Designing an antibody Fv against Rpo5

How can antibody loops grip a surface where exposed hydrocarbon lies beside acidic and basic side chains? Covering nonpolar groups releases water, but each buried polar group needs a new partner. This site on Rpo5, a DNA-directed RNA polymerase subunit from TACK group archaea, poses that problem across helices, strands and loops. Nothing here is measured: all structures and binding effects come from a model.

Target: MRSSSKKKIDISNHELVPKHEILQLEEAYKLVKELGIKPEQLPWIRASDPVAKSIGAKPGDIIKITRKSPFTGESVTYRYVITG

Starting design: VH: EVQLVESGPALVKPTQTLTLTCSFSGFSLSTSVVVLSWIRQPPGKALEWLALIIMDEDDQYITYSSSLKTRLTISKDTSKSQVVLTMTNMDPVDTATYYCARVKYDSSTGAFAIDLWGRGTLVTVSS VL: QPVLTQPPSASGTPGQRVTISCSGSSSIFDDYDISWYQQVPGTAPKLLIYGASYRPSGVPDRFSGSKSATSASLAISGLQSEDEADYYCAAIKIFLKEGLVFGGGTKLTVL

In silico complex, binder last:
Amino acid sequence: MRSSSKKKIDISNHELVPKHEILQLEEAYKLVKELGIKPEQLPWIRASDPVAKSIGAKPGDIIKITRKSPFTGESVTYRYVITG
Amino acid sequence: EVQLVESGPALVKPTQTLTLTCSFSGFSLSTSVVVLSWIRQPPGKALEWLALIIMDEDDQYITYSSSLKTRLTISKDTSKSQVVLTMTNMDPVDTATYYCARVKYDSSTGAFAIDLWGRGTLVTVSS
Amino acid sequence: QPVLTQPPSASGTPGQRVTISCSGSSSIFDDYDISWYQQVPGTAPKLLIYGASYRPSGVPDRFSGSKSATSASLAISGLQSEDEADYYCAAIKIFLKEGLVFGGGTKLTVL
Repeated sequence: MRSSSKKKIDISNHELVPKHEILQLEEAYKLVKELGIKPEQLPWIRASDPVAKSIGAKPGDIIKITRKSPFTGESVTYRYVITG
Repeated sequence: EVQLVESGPALVKPTQTLTLTCSFSGFSLSTSVVVLSWIRQPPGKALEWLALIIMDEDDQYITYSSSLKTRLTISKDTSKSQVVLTMTNMDPVDTATYYCARVKYDSSTGAFAIDLWGRGTLVTVSS
Repeated sequence: QPVLTQPPSASGTPGQRVTISCSGSSSIFDDYDISWYQQVPGTAPKLLIYGASYRPSGVPDRFSGSKSATSASLAISGLQSEDEADYYCAAIKIFLKEGLVFGGGTKLTVL
């Protein structure tokens, strides 16, 4: 298990990948309604992206990306999965 | 206990607007997100998707078949536990049995499927 | 737009195994959830298989499904006379532009 300290690993930490999770129906629906957008208007990520593949994401899914920082707390972004 | 019942006119004339109602019971919009779809089947022919609505008590998100999008409108009436489909400019080729169906999400497999169908209502468009 | 193709008919005798195919482009079978429906004439369809291979409660285990890159298959083993019906494959993905697609249907005759 890798340390949660970001400063220790800036040079060698190619493995600090933010948590990626596929939204379930209720979460995806609420996000789309809250933002007032169509899902495909979110920033994209390809289904062939190694992290998207590793979690089994498919075109049409919405991925929640959570990045944690000990100084700024938690940030959340969303990506729509496209073909490719 | 869970039911979907389609209702509407059995006969419409060409160019008229069809209005169909799906009355649902046995589940609550206040406790869950529900997905319903309208599907039709011309006599002796294949099933054809028309539209779906993702909804809860307050809000909805609607998608339409791209080939029929300009003719279709879905709305819901939460107080009556109903979803309403309108289809404009009816033509004899639109003669079909129209189904209301529930799409269920299985969180354990991540899969969607239609787990409940209404019995359908036949709409004939006169020639 | 996505298209699913099924043979228009299939047949078998009681006790045999019958396979019904559902073909399309590889993007359909990668992108969508595949499900199968049985429709006895004069009735509404009912769910047989979801997620390409899972059986809902109440569906006999002689019904099975599988999927490859370009096709899905429904297999019925131990064929019975009540299996005579129309069978539809479908592809579902709620947030894709075409969220639900049906195959053309296969009429299964039990000889």

Numbering is sequential along each chain. Each variant is compared with the parent sequence, the best design so far.

Problem. Heavy-chain Gln60 makes backbone hydrogen bonds with target Tyr29 and Lys33, and heavy-chain Tyr105 rests on target Gln24 and Leu25. After heavy-chain Q60S/Y105Q, is binding predicted to be more or less avid?

Solution. More avid, and both replacements enter the parent sequence. Ser60 keeps the Tyr29 bond, while Gln105 hydrogen-bonds to the Leu25 backbone. An amide may suit this exposed backbone better than a ring, though neither replacement is tested alone.

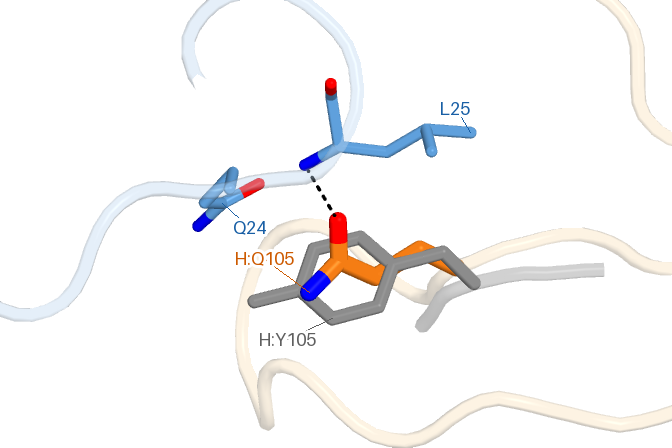
Heavy-chain Y105Q, with the old side chain gray, the new one orange, and target Gln24 and Leu25 blue. Dashes in these pictures mark polar contacts in a single prediction; the text counts only contacts that most of the models share.

Problem. Heavy-chain Val33 touches target Leu25, Glu26 and Tyr29, and light-chain Asp31 touches target Pro59. Is heavy-chain V33R with light-chain D31M predicted to be the better binder?

Solution. No, predicted worse. Arg33 forms a salt bridge with Glu26 but leaves Leu25 and approaches target Lys30, while Met31 still touches Pro59. Repulsion and lost nonpolar contact may outweigh the new ion pair.

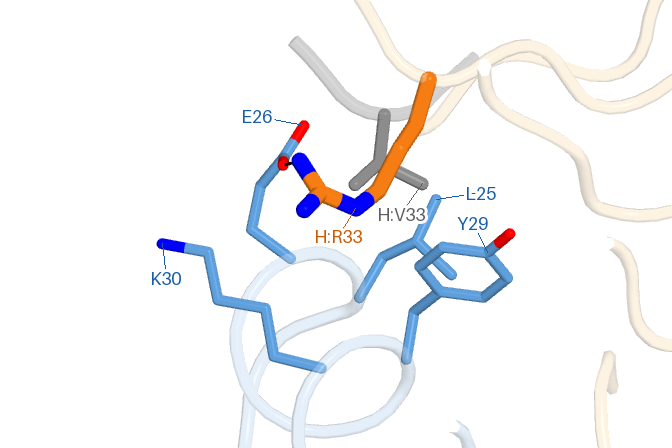
Heavy-chain V33R with target Leu25, Glu26, Tyr29 and Lys30.

Problem. Heavy-chain Ile54 lies against target Leu25 and Tyr29. Light-chain Asp31 touches target Pro59, and light-chain Lys93 touches target Gly60 and pairs with target Asp61. Is predicted binding better after heavy-chain I54R with light-chain D31F/K93Y, or not?

Solution. It is worse. Arg54 hydrogen-bonds to Tyr29, and both new rings reach target Lys58. However, the Asp61 salt bridge disappears, as do the bonds from heavy-chain Asp56 and Asp59 to Tyr29. These losses plausibly exceed the gains.

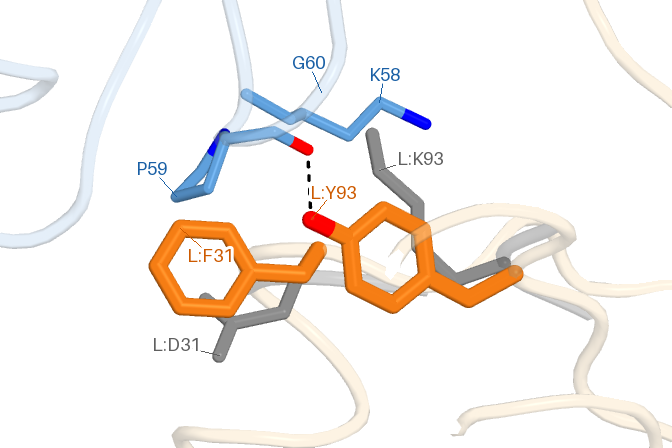
Light-chain K93Y/D31F with target Lys58, Pro59 and Gly60, the old binder overlaid on the new pose.

Problem. Heavy-chain Ile54 contacts target Leu25 and Tyr29. Would heavy-chain I54W be a stronger or a weaker candidate for binding?

Solution. Weaker, the model suggests. Trp54 touches only Tyr29, and heavy-chain Ser60 loses its bond to that residue. The indole is probably too bulky to leave the surrounding loop undisturbed.

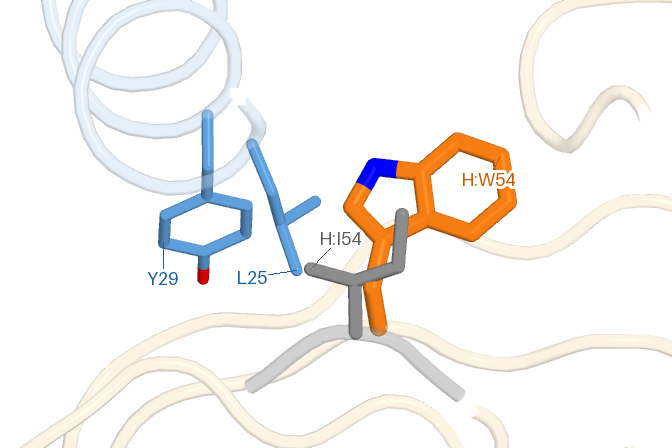
Heavy-chain I54W with target Leu25 and Tyr29.

Problem. Heavy-chain Val33 covers target Leu25, Glu26 and Tyr29, heavy-chain Ser60 bonds to Tyr29, and light-chain Leu96 meets target Pro59 and Gly60. What is the expected outcome of heavy-chain V33P/S60A with light-chain L96I?

Solution. Likely comparable binding, so the parent sequence stays. Pro33 covers the same three residues, while Ala60 and Ile96 only graze the target. A new contact between heavy-chain Ser32 and Glu26 may partly compensate.

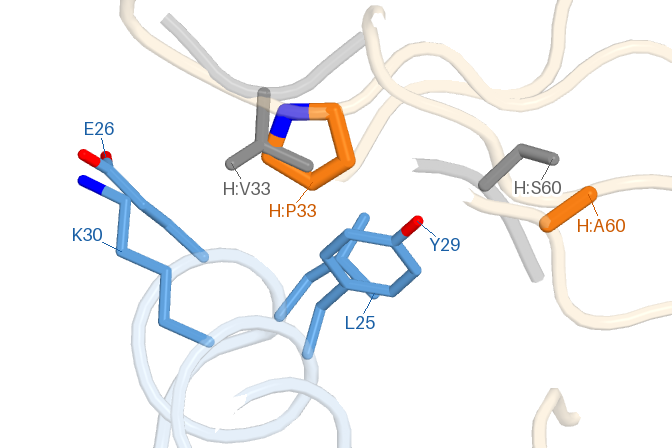
Heavy-chain V33P/S60A with target Leu25, Glu26, Tyr29 and Lys30.

Problem. Light-chain Gly99, in CDR-L3, has no lasting target contact. After light-chain G99P, is binding predicted to be more or less avid?

Solution. More avid, and the replacement is kept. Pro99 makes no lasting contact either, and a small shift at heavy-chain Tyr61 offers little explanation. Proline restricts the backbone, so it may steady the loop bearing light-chain Phe95 and Leu96.

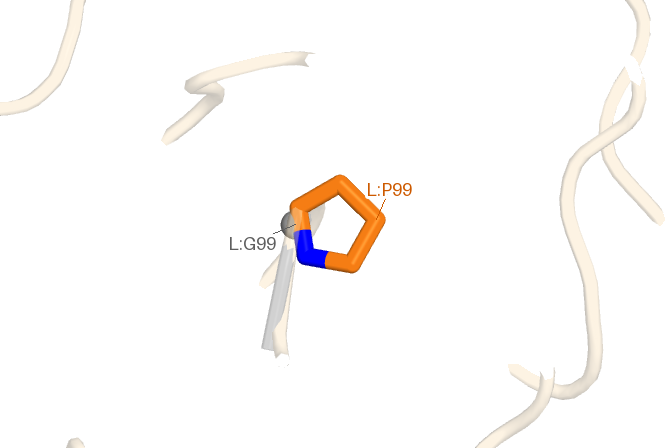
Light-chain G99P, with no target residue near enough to draw.

Problem. In the heavy chain, Leu29 has no stable target contact, Ser32 brushes target Glu26, and Val33 covers target Leu25, Glu26 and Tyr29. Is heavy-chain L29I/S32G/V33I predicted to be the better binder?

Solution. No, predicted worse. Ile29 and Gly32 make no stable contact, and Ile33 misses Leu25. Heavy-chain Val35 also leaves Leu25, and heavy-chain Gln105 loses its bonds to target Gln24 and Leu25. Together the replacements may reshape CDR-H1 and unsettle this patch.

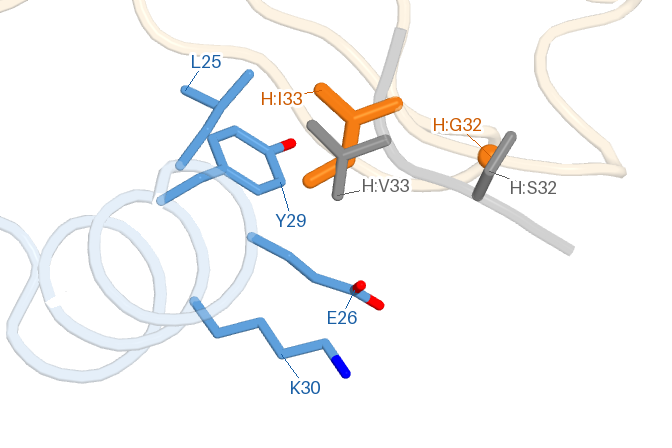
Heavy-chain V33I/S32G with target Leu25, Glu26, Tyr29 and Lys30.

Problem. Light-chain Asp30 only grazes target Lys58. Is predicted binding better after light-chain D30G, or not?

Solution. Not better; it is essentially unchanged, and Asp30 stays. Gly30 is just as marginal a contact, suggesting that the carboxylate contributes little in this parent sequence.

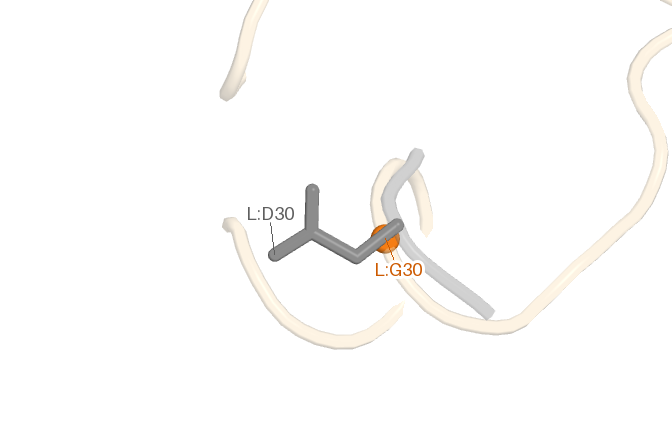
Light-chain D30G, with no target residue near enough to draw.

Problem. Heavy-chain Asp56 rests on target Tyr29 and hydrogen-bonds to it, while heavy-chain Ser60 makes backbone bonds with Tyr29 and target Lys33. Would heavy-chain D56P/S60T be a stronger or a weaker candidate?

Solution. Far weaker, by prediction. The model cannot place the binder reliably, so new contacts are unknown. Proline removes the carboxylate and may distort CDR-H2, though the branched threonine could share the blame.

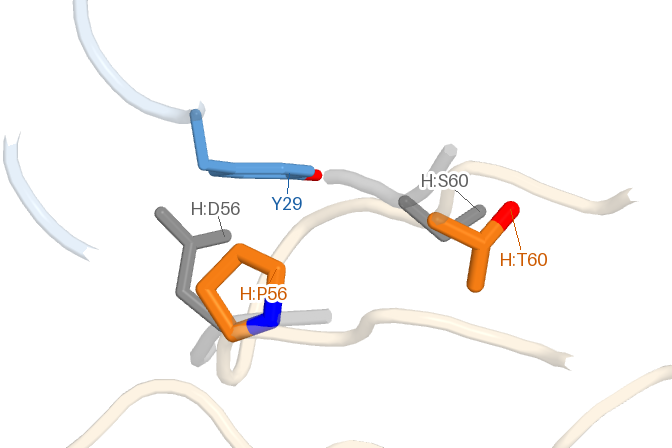
Heavy-chain D56P/S60T with target Tyr29.

Problem. Heavy-chain Gln105 bonds to target Gln24 and Leu25, and heavy-chain Phe112 leans on Leu25. Light-chain Phe95 touches target Ala28 and Pro39 and makes a backbone bond with target Tyr80. What is the expected outcome of heavy-chain Q105F/F112L with light-chain F95T?

Solution. Binding is likely to be greatly impaired, and no dependable pose emerges. Losing an amide and two interface rings at once probably removes too much support, although their shares cannot be separated.

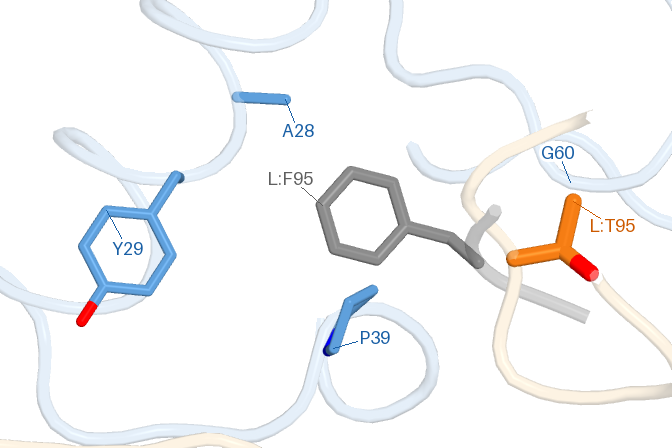
Light-chain F95T with target Ala28, Tyr29, Pro39 and Gly60.

Problem. Light-chain Asp30 skims target Lys58, and light-chain Ile92 has no persistent contact. After light-chain D30G/I92L, is binding predicted to be more or less avid?

Solution. Apparently neither, and the parent sequence stands. Neither residue gains a contact. Since D30G alone looks neutral, exchanging the isomers at position 92 probably matters little too.

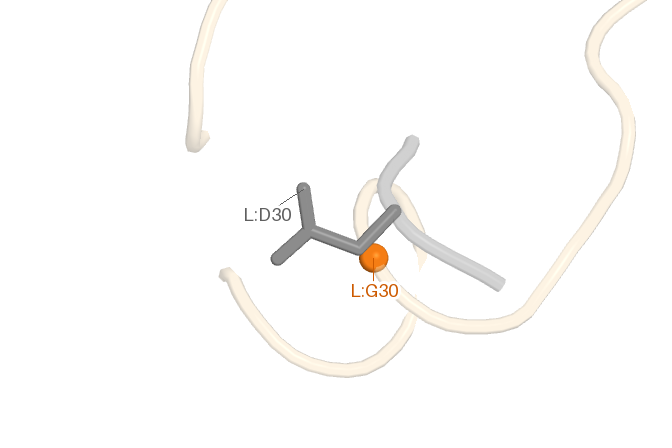
Light-chain D30G, shown without target residues because none is close.

Problem. Heavy-chain Ser32 brushes target Glu26, heavy-chain Val33 covers target Leu25, Glu26 and Tyr29, and heavy-chain Ala113 has no lasting contact. Is heavy-chain S32G/V33I/A113G predicted to be the better binder?

Solution. Yes, predicted better, and all three are carried forward. The glycines add no contacts, but Ile33 retains all three partners. Light-chain Ile94 and Phe95 reach Leu25 as heavy-chain Val35 and Ile54 leave it, and Phe95 gains target Ile62. S32G/V33I fares worse alongside L29I, so context matters: Gly113 may permit repacking, or Leu29 may be needed to support CDR-H1.

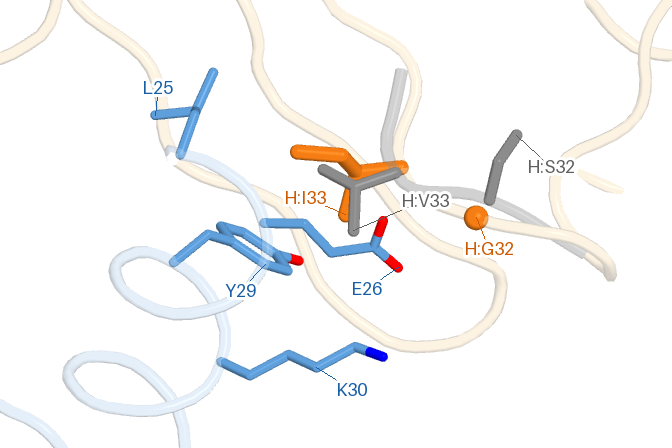
Heavy-chain V33I/S32G with target Leu25, Glu26, Tyr29 and Lys30.

Problem. Heavy-chain Ile33 spans target Leu25, Glu26 and Tyr29, and heavy-chain Gly110 grazes target Gln24. Is predicted binding better after heavy-chain I33A/G110R, or not?

Solution. It is worse. Arg110 touches Gln24 and bonds to the backbone of target Ile22. Ala33 makes a backbone bond with Glu26 but rests only on Tyr29, while heavy-chain Ser60 loses its Tyr29 bond and light-chain Phe95 leaves target Ile62. The added polar contacts apparently fail to repay these losses.

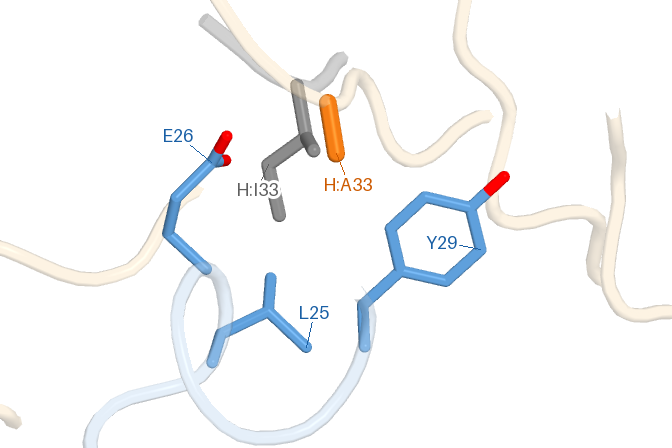
Heavy-chain I33A with target Leu25, Glu26 and Tyr29.

Problem. Light-chain Phe29 has no stable target contact, and light-chain Asp31 touches target Pro59. Would light-chain F29I/D31Y be a stronger or a weaker candidate?

Solution. Stronger, the model suggests, and both join the parent sequence. Ile29 remains out of contact, but Tyr31 spreads over target Lys58, Pro59 and Thr83, and light-chain Asp30 now forms a salt bridge with Lys58. The broader contact may help, though Ile29 could contribute by reshaping the loop. Met31 and Phe31 appear in poorer variants, but with other replacements that cloud the comparison.

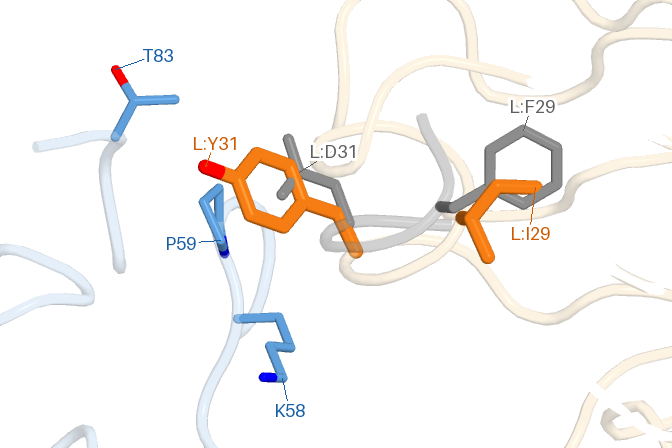
Light-chain D31Y/F29I with target Lys58, Pro59 and Thr83.

Problem. Light-chain Leu96 sits against target Pro59 and Gly60. What is the expected outcome of light-chain L96F?

Solution. Binding is likely impaired. Phe96 keeps both contacts, but neighboring Phe95 loses target Ile62 and its backbone bond with target Tyr80, which a few heavy-chain gains apparently cannot offset. The larger ring probably displaces its neighbor.

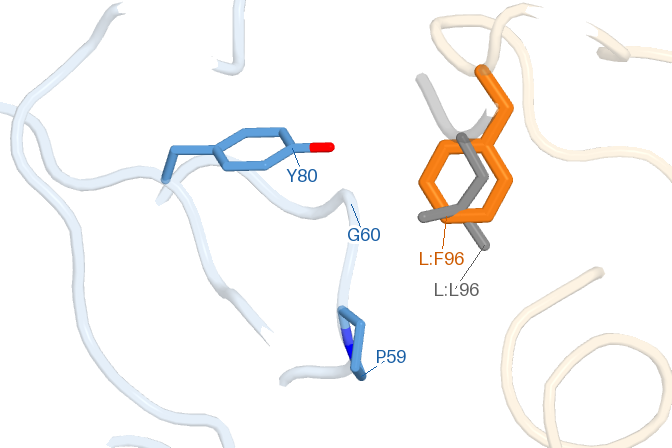
Light-chain L96F with target Pro59, Gly60 and Tyr80.

The best design carries heavy-chain S32G/V33I/Q60S/Y105Q/A113G and light-chain F29I/D31Y/G99P. It is predicted to bind far better than the starting design, with a confidently modelled interface.

Final design: VH: EVQLVESGPALVKPTQTLTLTCSFSGFSLSTGIVVLSWIRQPPGKALEWLALIIMDEDDSYITYSSSLKTRLTISKDTSKSQVVLTMTNMDPVDTATYYCARVKQDSSTGAFGIDLWGRGTLVTVSS VL: QPVLTQPPSASGTPGQRVTISCSGSSSIIDYYDISWYQQVPGTAPKLLIYGASYRPSGVPDRFSGSKSATSASLAISGLQSEDEADYYCAAIKIFLKEPLVFGGGTKLTVL

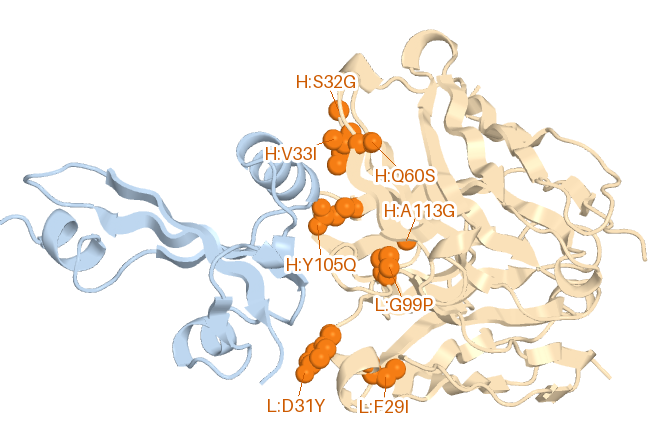
The final complex, with the target pale blue, the binder pale orange, and side chains that differ from the start as orange spheres.

The predictions favor nonpolar cover for target Leu25 and Tyr29, bordered by hydrogen bonds. In the heavy chain, that means a medium-sized nonpolar residue at 33 that reaches Leu25, isoleucine at 54, and aromatic rings at 61 and 112. Heavy-chain Asp56, Asp59 and Ser60 supply bonds to Tyr29, and Gln105 supplies one to the Leu25 backbone.

In the light chain, they favor Phe95 among target Leu25, Ala28, Pro39 and Ile62, with leucine beside it at 96 and proline at 99. Tyr31 covers the target loop around Pro59, while Asp30 and Lys93 complement target Lys58 and Asp61.

They disfavor large rings at heavy-chain 54 and light-chain 96. With less certainty, because the replacements come in groups, they also disfavor arginine or alanine at heavy-chain 33, proline at heavy-chain 56, and removing the rings at heavy-chain 112 and light-chain 95.